# Swapping side chains on a small helical binder for RsfS

What is the target? It is the ribosomal silencing factor RsfS from Lawsonella, a protein that restrains translation by keeping the two ribosomal subunits apart. The sequence used here may be one domain of it.

Target: MTASANAIEIATWAAQAADSKKADNIRILDVSERLAITDCFVIASADNERQVNAIVDGVEEALLKHKVKPVRREGGKEGRWILIDFVDVVVHVQHADEREFYGLDSLWKDCPEISWGSAVDAVTAGDAVEAEATEG

Where does the binder sit? It faces a mixed surface of strands, helices and loops. Trp81, Leu83 and His92 lie on strands, near the charged strand residues Arg72, Arg73, Glu74 and Asp85. Ile37 and Thr38 sit in a loop, with Arg34 on a helix close by. Glu98, Phe101, Tyr102, Leu104, Leu107 and Trp108 come from helices towards the end of the site. The binder is a 66-residue minibinder that meets this surface with its first two helices.

Starting design: NRKVKFIIRLITMLAFRFIDKNGGKVSESEIRSFVSELLDEILKFFGLENYFDYALESVLEIIKSQ

How are the outcomes known? Structures and effects alike are computed from modelled interfaces; nothing here has been measured. Each variant is compared with the working design, the best one so far, and replaces it only if predicted to bind better.

1. Does binding survive F6Y and L38I intact? Yes, the prediction is essentially unchanged, and the working design stays as it is. Phe6, on the binder's first helix, lies against the target's Trp81, Tyr102 and Leu104. Tyr6 keeps the first two but loses Leu104. On the second helix, residue 38 makes only slight contact with Leu35, as Leu or as Ile. The retained aromatic ring may be why little changes.

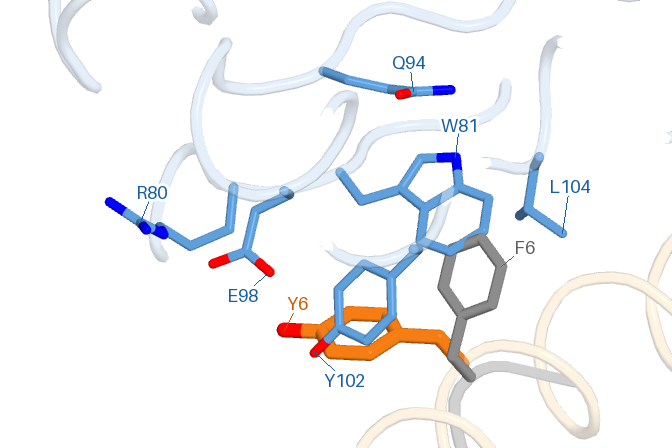
Close-up of F6Y, with the old side chain gray, the new one orange and target residues, including Trp81, Tyr102 and Leu104, blue. Each close-up shows one of several predicted models, with close polar atoms joined by dashes; a bond that most other predictions lack is treated as absent in the text.

2. Would the variant with F6H, E41M, F45M and F46Y bind the target less well than the working design? Yes, less well, by prediction, so none of the four swaps is kept. His6 gains a hydrogen bond to Tyr102 but loses Leu104. On the second helix, Met41 rests on Arg34, where Glu41 had a salt bridge; Met45 keeps Leu107 but not Ser106; and Tyr46 moves from Tyr102 to Leu107. The lost salt bridge and trimmed contacts may all contribute, but the swaps can't be told apart.

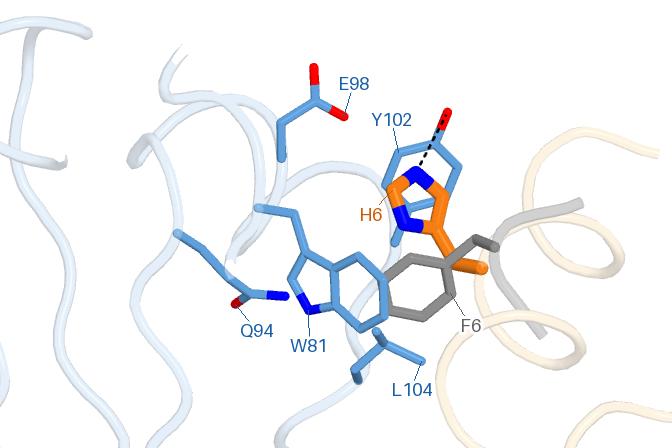
Close-up of F6H, with target residues Trp81, Tyr102 and Leu104 among those drawn.

3. What is the expected binding outcome of F16D with D20Q? Probably much diminished binding, and the working design stands. In it, Phe16 lies on the target's Arg72 and Asp20 forms a salt bridge with the same arginine, though Asp20 also sits near the like-charged Asp85. The model gives no reliable placement for either new side chain, so the contacts cannot explain the size of the drop. Nor can the two swaps be separated.

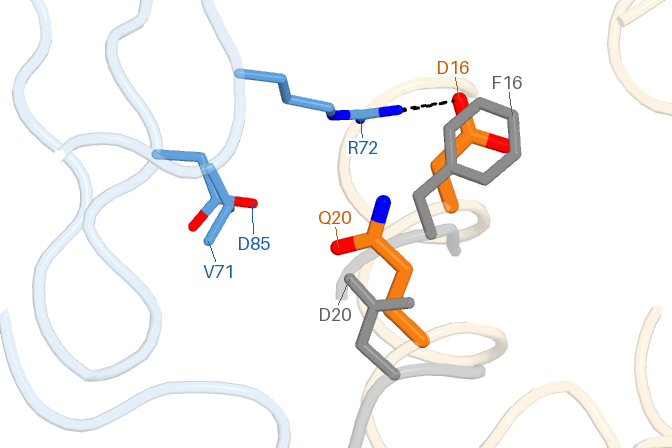
Close-up of F16D and D20Q, with target residues Val71, Arg72 and Asp85.

4. Is this binder a worse binder after F16L than the working design is? No, it is predicted to bind about the same, and the swap is not carried forward. Leu16 still rests on Arg72, as Phe16 did. Nearby, the binder's Arg17 loses a hydrogen bond to the backbone of Val87, with no clear predicted cost. One apolar side chain seems able to stand in for another here.

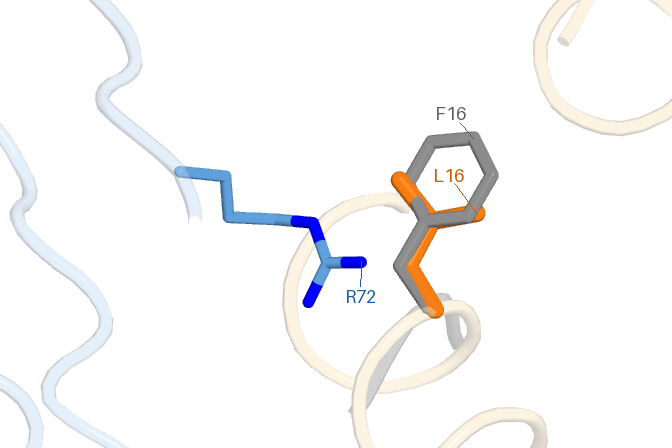
Close-up of F16L beside the target's Arg72.

5. Would you kindly tell me whether the L10Y variant is a gain or a loss for binding, in your view? Seemingly a gain, by prediction, and Tyr10 joins the working design. Leu10, in the middle of the first helix, touches Trp81 and Trp108. Tyr10 keeps both, adds Leu83, His92 and Leu104, and forms hydrogen bonds with His92 and Trp108. Some neighboring contacts disappear, including Met13 with Asp85 and Leu14 with Phe41. A larger aromatic side chain with a polar hydroxyl plausibly suits this mixed pocket, and this swap was made alone.

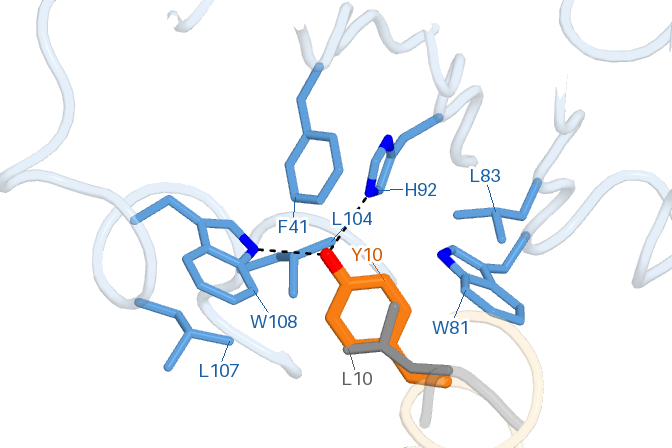
Close-up of L10Y, with target residues Trp81, Leu83, His92, Leu104 and Trp108 among those drawn.

6. Does binding survive R2E, Y10L, R17H and F18M intact? No, it is predicted to weaken greatly, and all four swaps are dropped. Arg2 has a salt bridge with Glu98 and a contact with Phe101; Glu2 retains only a faint touch on Tyr102. Leu10 has only weak contact with the pocket that Tyr10 fills. His17 trades the salt bridge with Asp85 for a hydrogen bond, and Met18 stays on Ile37 as Phe18 did. Reversing the charge at position 2, near an acidic residue, and shrinking residue 10 are both likely contributors, but their shares are unknown.

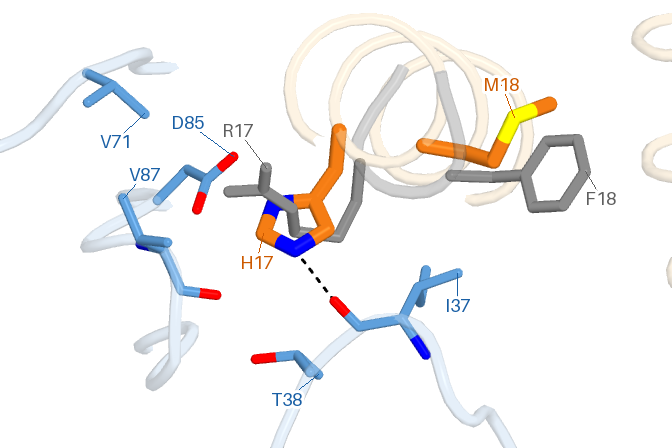
Close-up of R17H and F18M, with target residues Ile37, Thr38, Val71, Asp85 and Val87.

7. Would the variant with M13F and E41F bind the target less well than the working design? No, it is predicted to bind better, and both swaps are kept. Met13, on the first helix, lies over Arg72, Arg73, Glu74 and Leu83; Phe13 holds these and reaches Ile84, Asp85 and Val90. On the second helix, Glu41 gives up its salt bridge with Arg34, while Phe41 rests on Arg34, Leu107 and Trp108. Broader apolar contact may outweigh the lost charge pair, though the pair doesn't show which swap helps more.

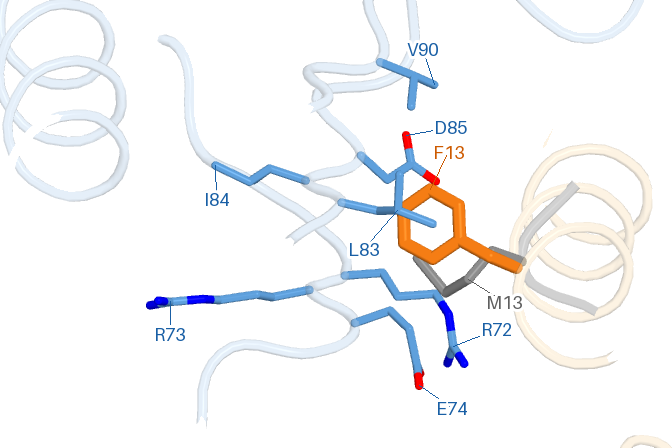
Close-up of M13F, with target residues Arg72, Arg73, Glu74, Leu83, Ile84, Asp85 and Val90.

8. What is the expected binding outcome of F13R? Probably much diminished binding, so Phe13 stays. Arg13 forms a salt bridge with Glu74 but loses every other target residue that Phe13 touched: Arg72, Arg73, Leu83, Ile84, Asp85 and Val90. Since this is the only swap, the large predicted loss belongs to it. One charge pair apparently doesn't repay so much lost packing.

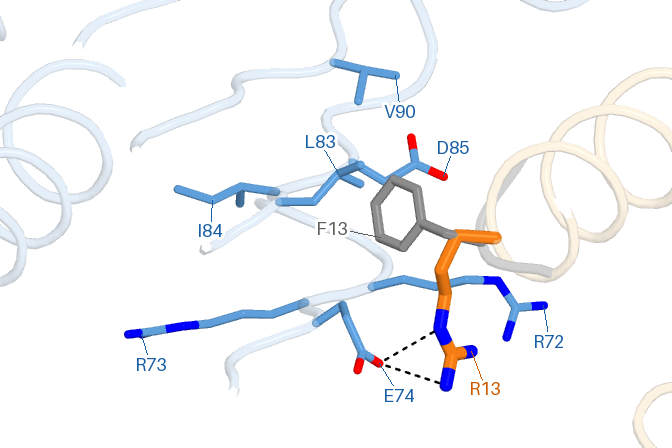
Close-up of F13R, with target residues Arg72, Arg73, Glu74, Leu83, Ile84, Asp85 and Val90.

9. Is this binder a worse binder after F45H than the working design is? No, it is predicted to bind about the same, and Phe45 remains. Phe45, on the second helix, lies against Ser106 and Leu107. His45 keeps both contacts and adds hydrogen bonds to Ser106 and to the backbone of Leu107. The added polar contacts may simply offset some lost apolar character.

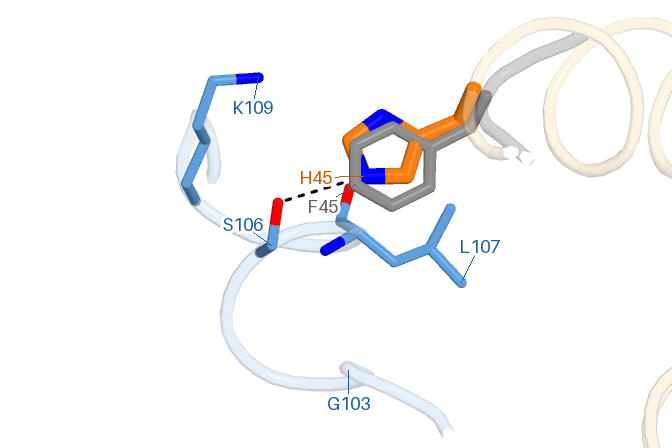
Close-up of F45H, with target residues Gly103, Ser106, Leu107 and Lys109.

10. Would you kindly tell me whether the variant with K3I, Y10H, F18Y and F45I is a gain or a loss for binding, in your view? Seemingly a large loss, by prediction, and the working design is unchanged. Ile3 loses Phe101 but keeps Tyr102. His10 keeps a hydrogen bond to Trp108 and touches Trp81, but gives up Leu83, His92 and Leu104. Tyr18 stays on Ile37, and Ile45 loses Ser106. The smaller ring at position 10 is a likely contributor, though four swaps arrive together.

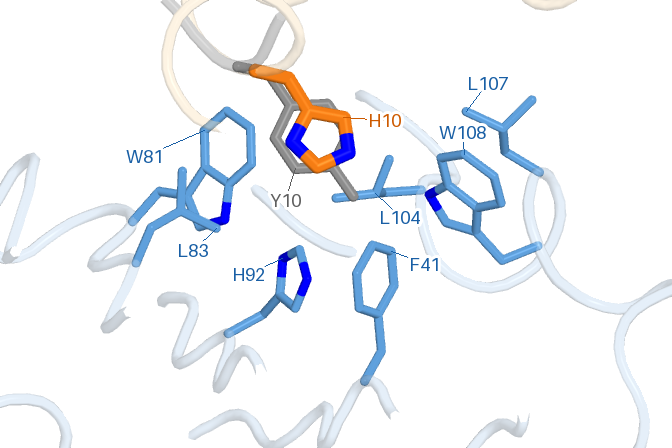
Close-up of Y10H, with target residues Trp81, Leu83, His92, Leu104 and Trp108 among those drawn.

11. Does binding survive K3M, F16L, F46K and N50K intact? Yes, and it is predicted to improve, so all four swaps enter the working design. Met3 covers Phe101 and Tyr102 as Lys3 did, but without a charge. Leu16 stays on Arg72. Lys46 replaces Phe46's contact with Tyr102 by a hydrogen bond to that residue's backbone. Residue 50, on the third helix, has no lasting contact with the target before or after. Uncharged Met3 may suit the aromatic patch better, but the gain belongs to the group.

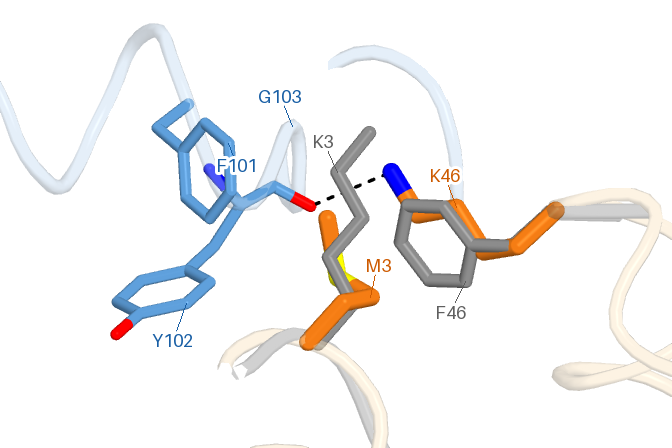
Close-up of K3M and F46K, with target residues Phe101, Tyr102 and Gly103.

12. Would the variant with M3R, Y10L, F41E and K46F bind the target less well than the working design? Yes, far less well, by prediction, and nothing is carried forward. Arg3 loses its packing on Phe101, though it bonds to that residue's backbone. Leu10 keeps Leu83 and Leu104 but loses His92, Trp108 and both hydrogen bonds. Glu41 regains the salt bridge with Arg34 at the cost of Leu107 and Trp108, and Phe46 returns to Tyr102. Lost aromatic contact at positions 10 and 41 may account for much of this, but the swaps are not separated.

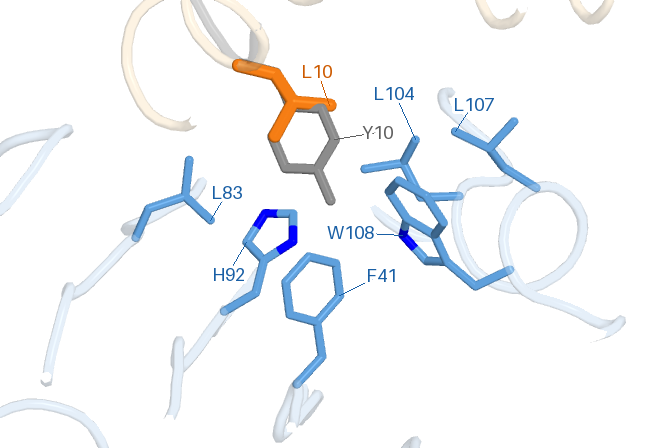
Close-up of Y10L, with target residues Leu83, His92, Leu104 and Trp108 among those drawn.

13. What is the expected binding outcome of Y10F with F41Y? Probably diminished binding, and the working design stays. Phe10 differs from Tyr10 by one hydroxyl; it loses His92 and the hydrogen bonds to His92 and Trp108, while touching Phe41 of the target. The binder's own residue 41, now Tyr, gains hydrogen bonds to Arg34 and to the backbone of Leu107 but loses Trp108. The missing hydroxyl at position 10 may matter, though the second swap could share the blame.

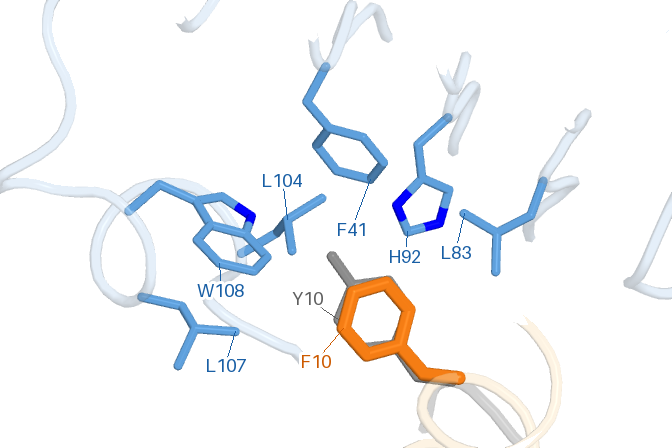
Close-up of Y10F, with target residues Phe41, Leu83, His92, Leu104 and Trp108 among those drawn.

14. Is this binder a worse binder after F45T than the working design is? No, it is predicted to bind about the same, and the swap is not adopted. The much smaller Thr45 keeps Leu107 but loses Ser106. Elsewhere, Arg2 loses its salt bridge with Glu98. As neither loss registers in the prediction, this edge of the site seems to ask little of residue 45.

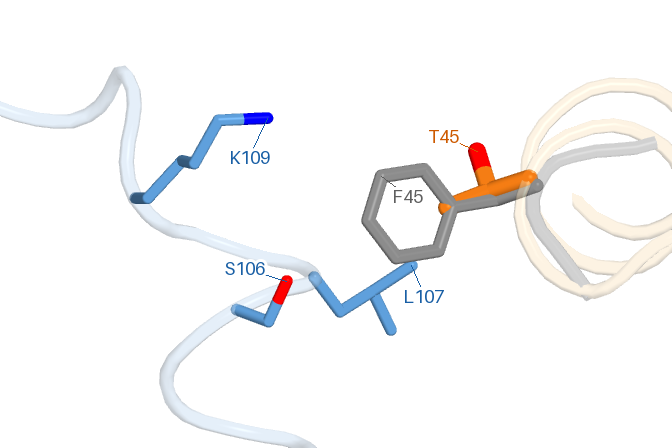
Close-up of F45T, with target residues Ser106, Leu107 and Lys109.

15. Would you kindly tell me whether the variant with L16M, R17I, F45Y and K46R is a gain or a loss for binding, in your view? Seemingly a loss, by prediction, so the working design is kept. Met16 stays on Arg72. Ile17 keeps Ile37 and Asp85 but gives up Thr38, Val87 and the salt bridge with Asp85. Tyr45 adds a hydrogen bond to the backbone of Ser106, and Arg46 bonds to the backbones of Tyr102 and Gly103. Losing the positive charge beside Asp85 is a reasonable suspect, but not an isolated one.

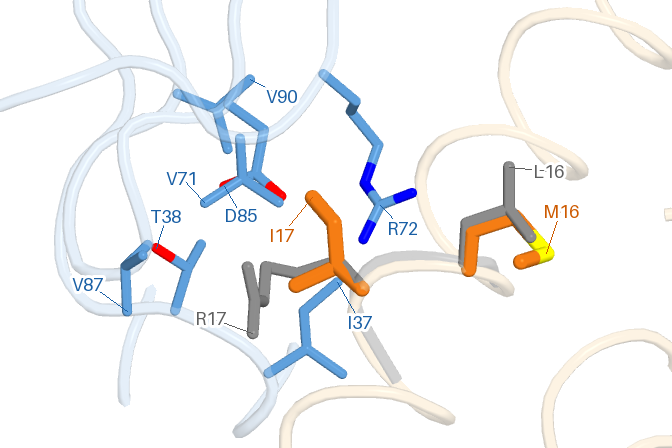
Close-up of L16M and R17I, with target residues Ile37, Arg72, Asp85 and Val87 among those drawn.

16. Does binding survive L14I and K21M intact? No, it is predicted to weaken, and both swaps are set aside. Both positions are on the first helix, near the target's loop. Ile14 still touches Ile37, and Met21 still touches Ala36 and Ile37, just as Leu14 and Lys21 did. The listed contacts therefore do not explain the loss.

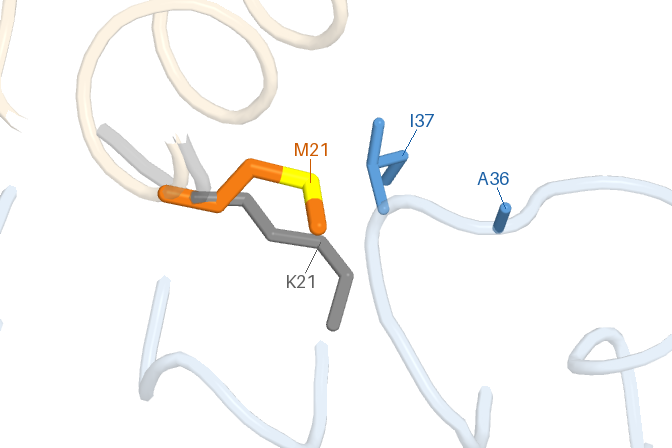
Close-up of K21M, with target residues Ala36 and Ile37.

17. Would the variant with M3L and F6V bind the target less well than the working design? Yes, less well, by prediction, and Met3 and Phe6 stay. Leu3 keeps Tyr102 but loses Phe101. Val6 keeps Trp81 and Tyr102 but loses Leu104. Nearby, Arg2 loses its contacts with Glu98 and Phe101, and Arg9 loses Trp81. Smaller side chains probably cover this aromatic patch less fully, though the two swaps act together.

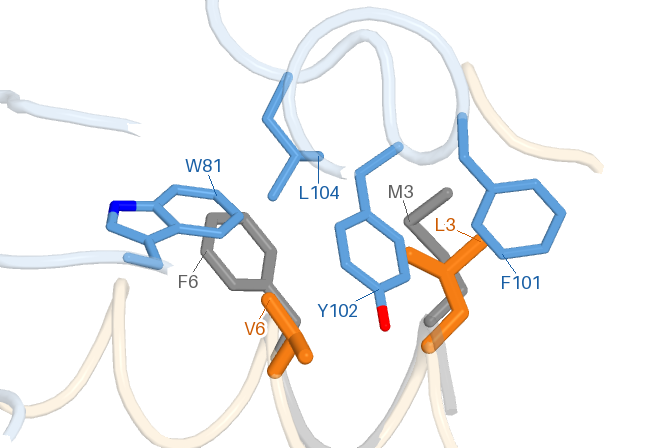
Close-up of M3L and F6V, with target residues Trp81, Phe101, Tyr102 and Leu104.

18. What is the expected binding outcome of R2L? Probably unchanged binding, and Arg2 stays. Arg2, near the start of the first helix, has a salt bridge with Glu98, a hydrogen bond to Tyr102 and a contact with Phe101. Leu2 keeps only Phe101. The apolar contact may be enough at this position, since losing the polar ones carries no clear predicted cost.

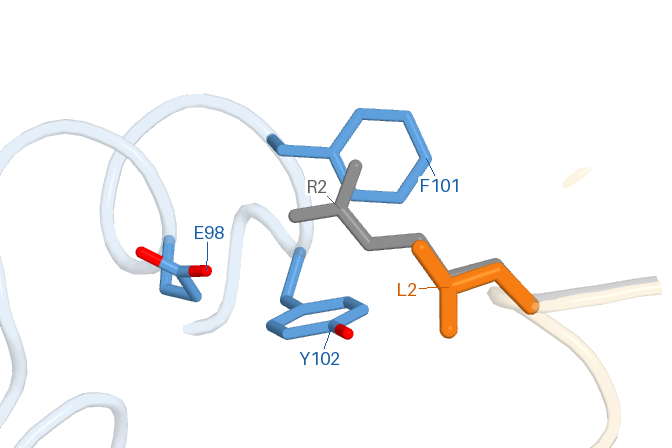
Close-up of R2L, with target residues Glu98, Phe101 and Tyr102.

Which design comes out best? It is the working design that emerged from the eleventh variant, carrying K3M, L10Y, M13F, F16L, E41F, F46K and N50K. It is predicted to bind far better than the starting design.

Final design: NRMVKFIIRYITFLALRFIDKNGGKVSESEIRSFVSELLDFILKFKGLEKYFDYALESVLEIIKSQ

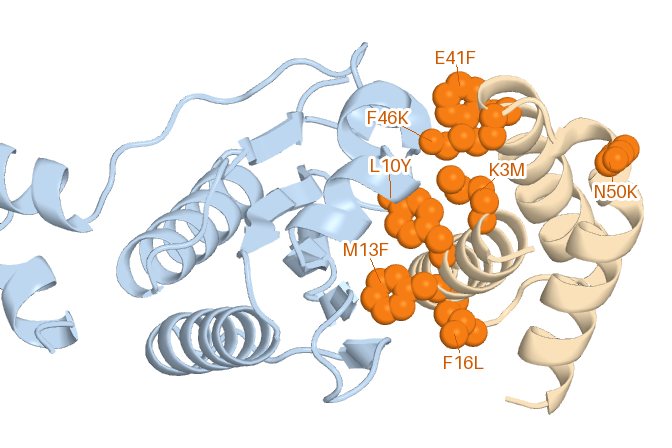
The whole final complex, with the target pale blue, the binder pale orange and the side chains that differ from the start shown as orange spheres.

What does this target want from a binder? The predictions favor a first helix that presents broad aromatic side chains to the strands. Position 10 is best served by Tyr, which combines a ring with hydrogen bonds to His92 and Trp108; L10Y helps alone, while Leu, His and Phe later appear only in weaker combinations. Position 13 wants a large apolar side chain such as Phe over Leu83, Ile84 and Val90, and Arg there is clearly disfavored.

Other preferences are less certain. Phe41 and Met3 arrived in improved groups, and their replacements appear only in weaker ones. Position 6 seems to favor an aromatic ring, as Tyr with L38I holds steady while Val and His fall in mixed company. Arg17, paired with Asp85, is worth keeping, as are Leu14 and Lys21, though no single swap tests them. Position 16 accepts Phe or Leu on Arg72; Asp there is a risk, seen only alongside D20Q.

Some positions are forgiving. Residue 45 tolerates Phe, His or Thr, and residue 2 tolerates Arg or Leu, so the salt bridge with Glu98 looks optional. The main thing to avoid is trading broad contact in the central pocket for a single charge pair.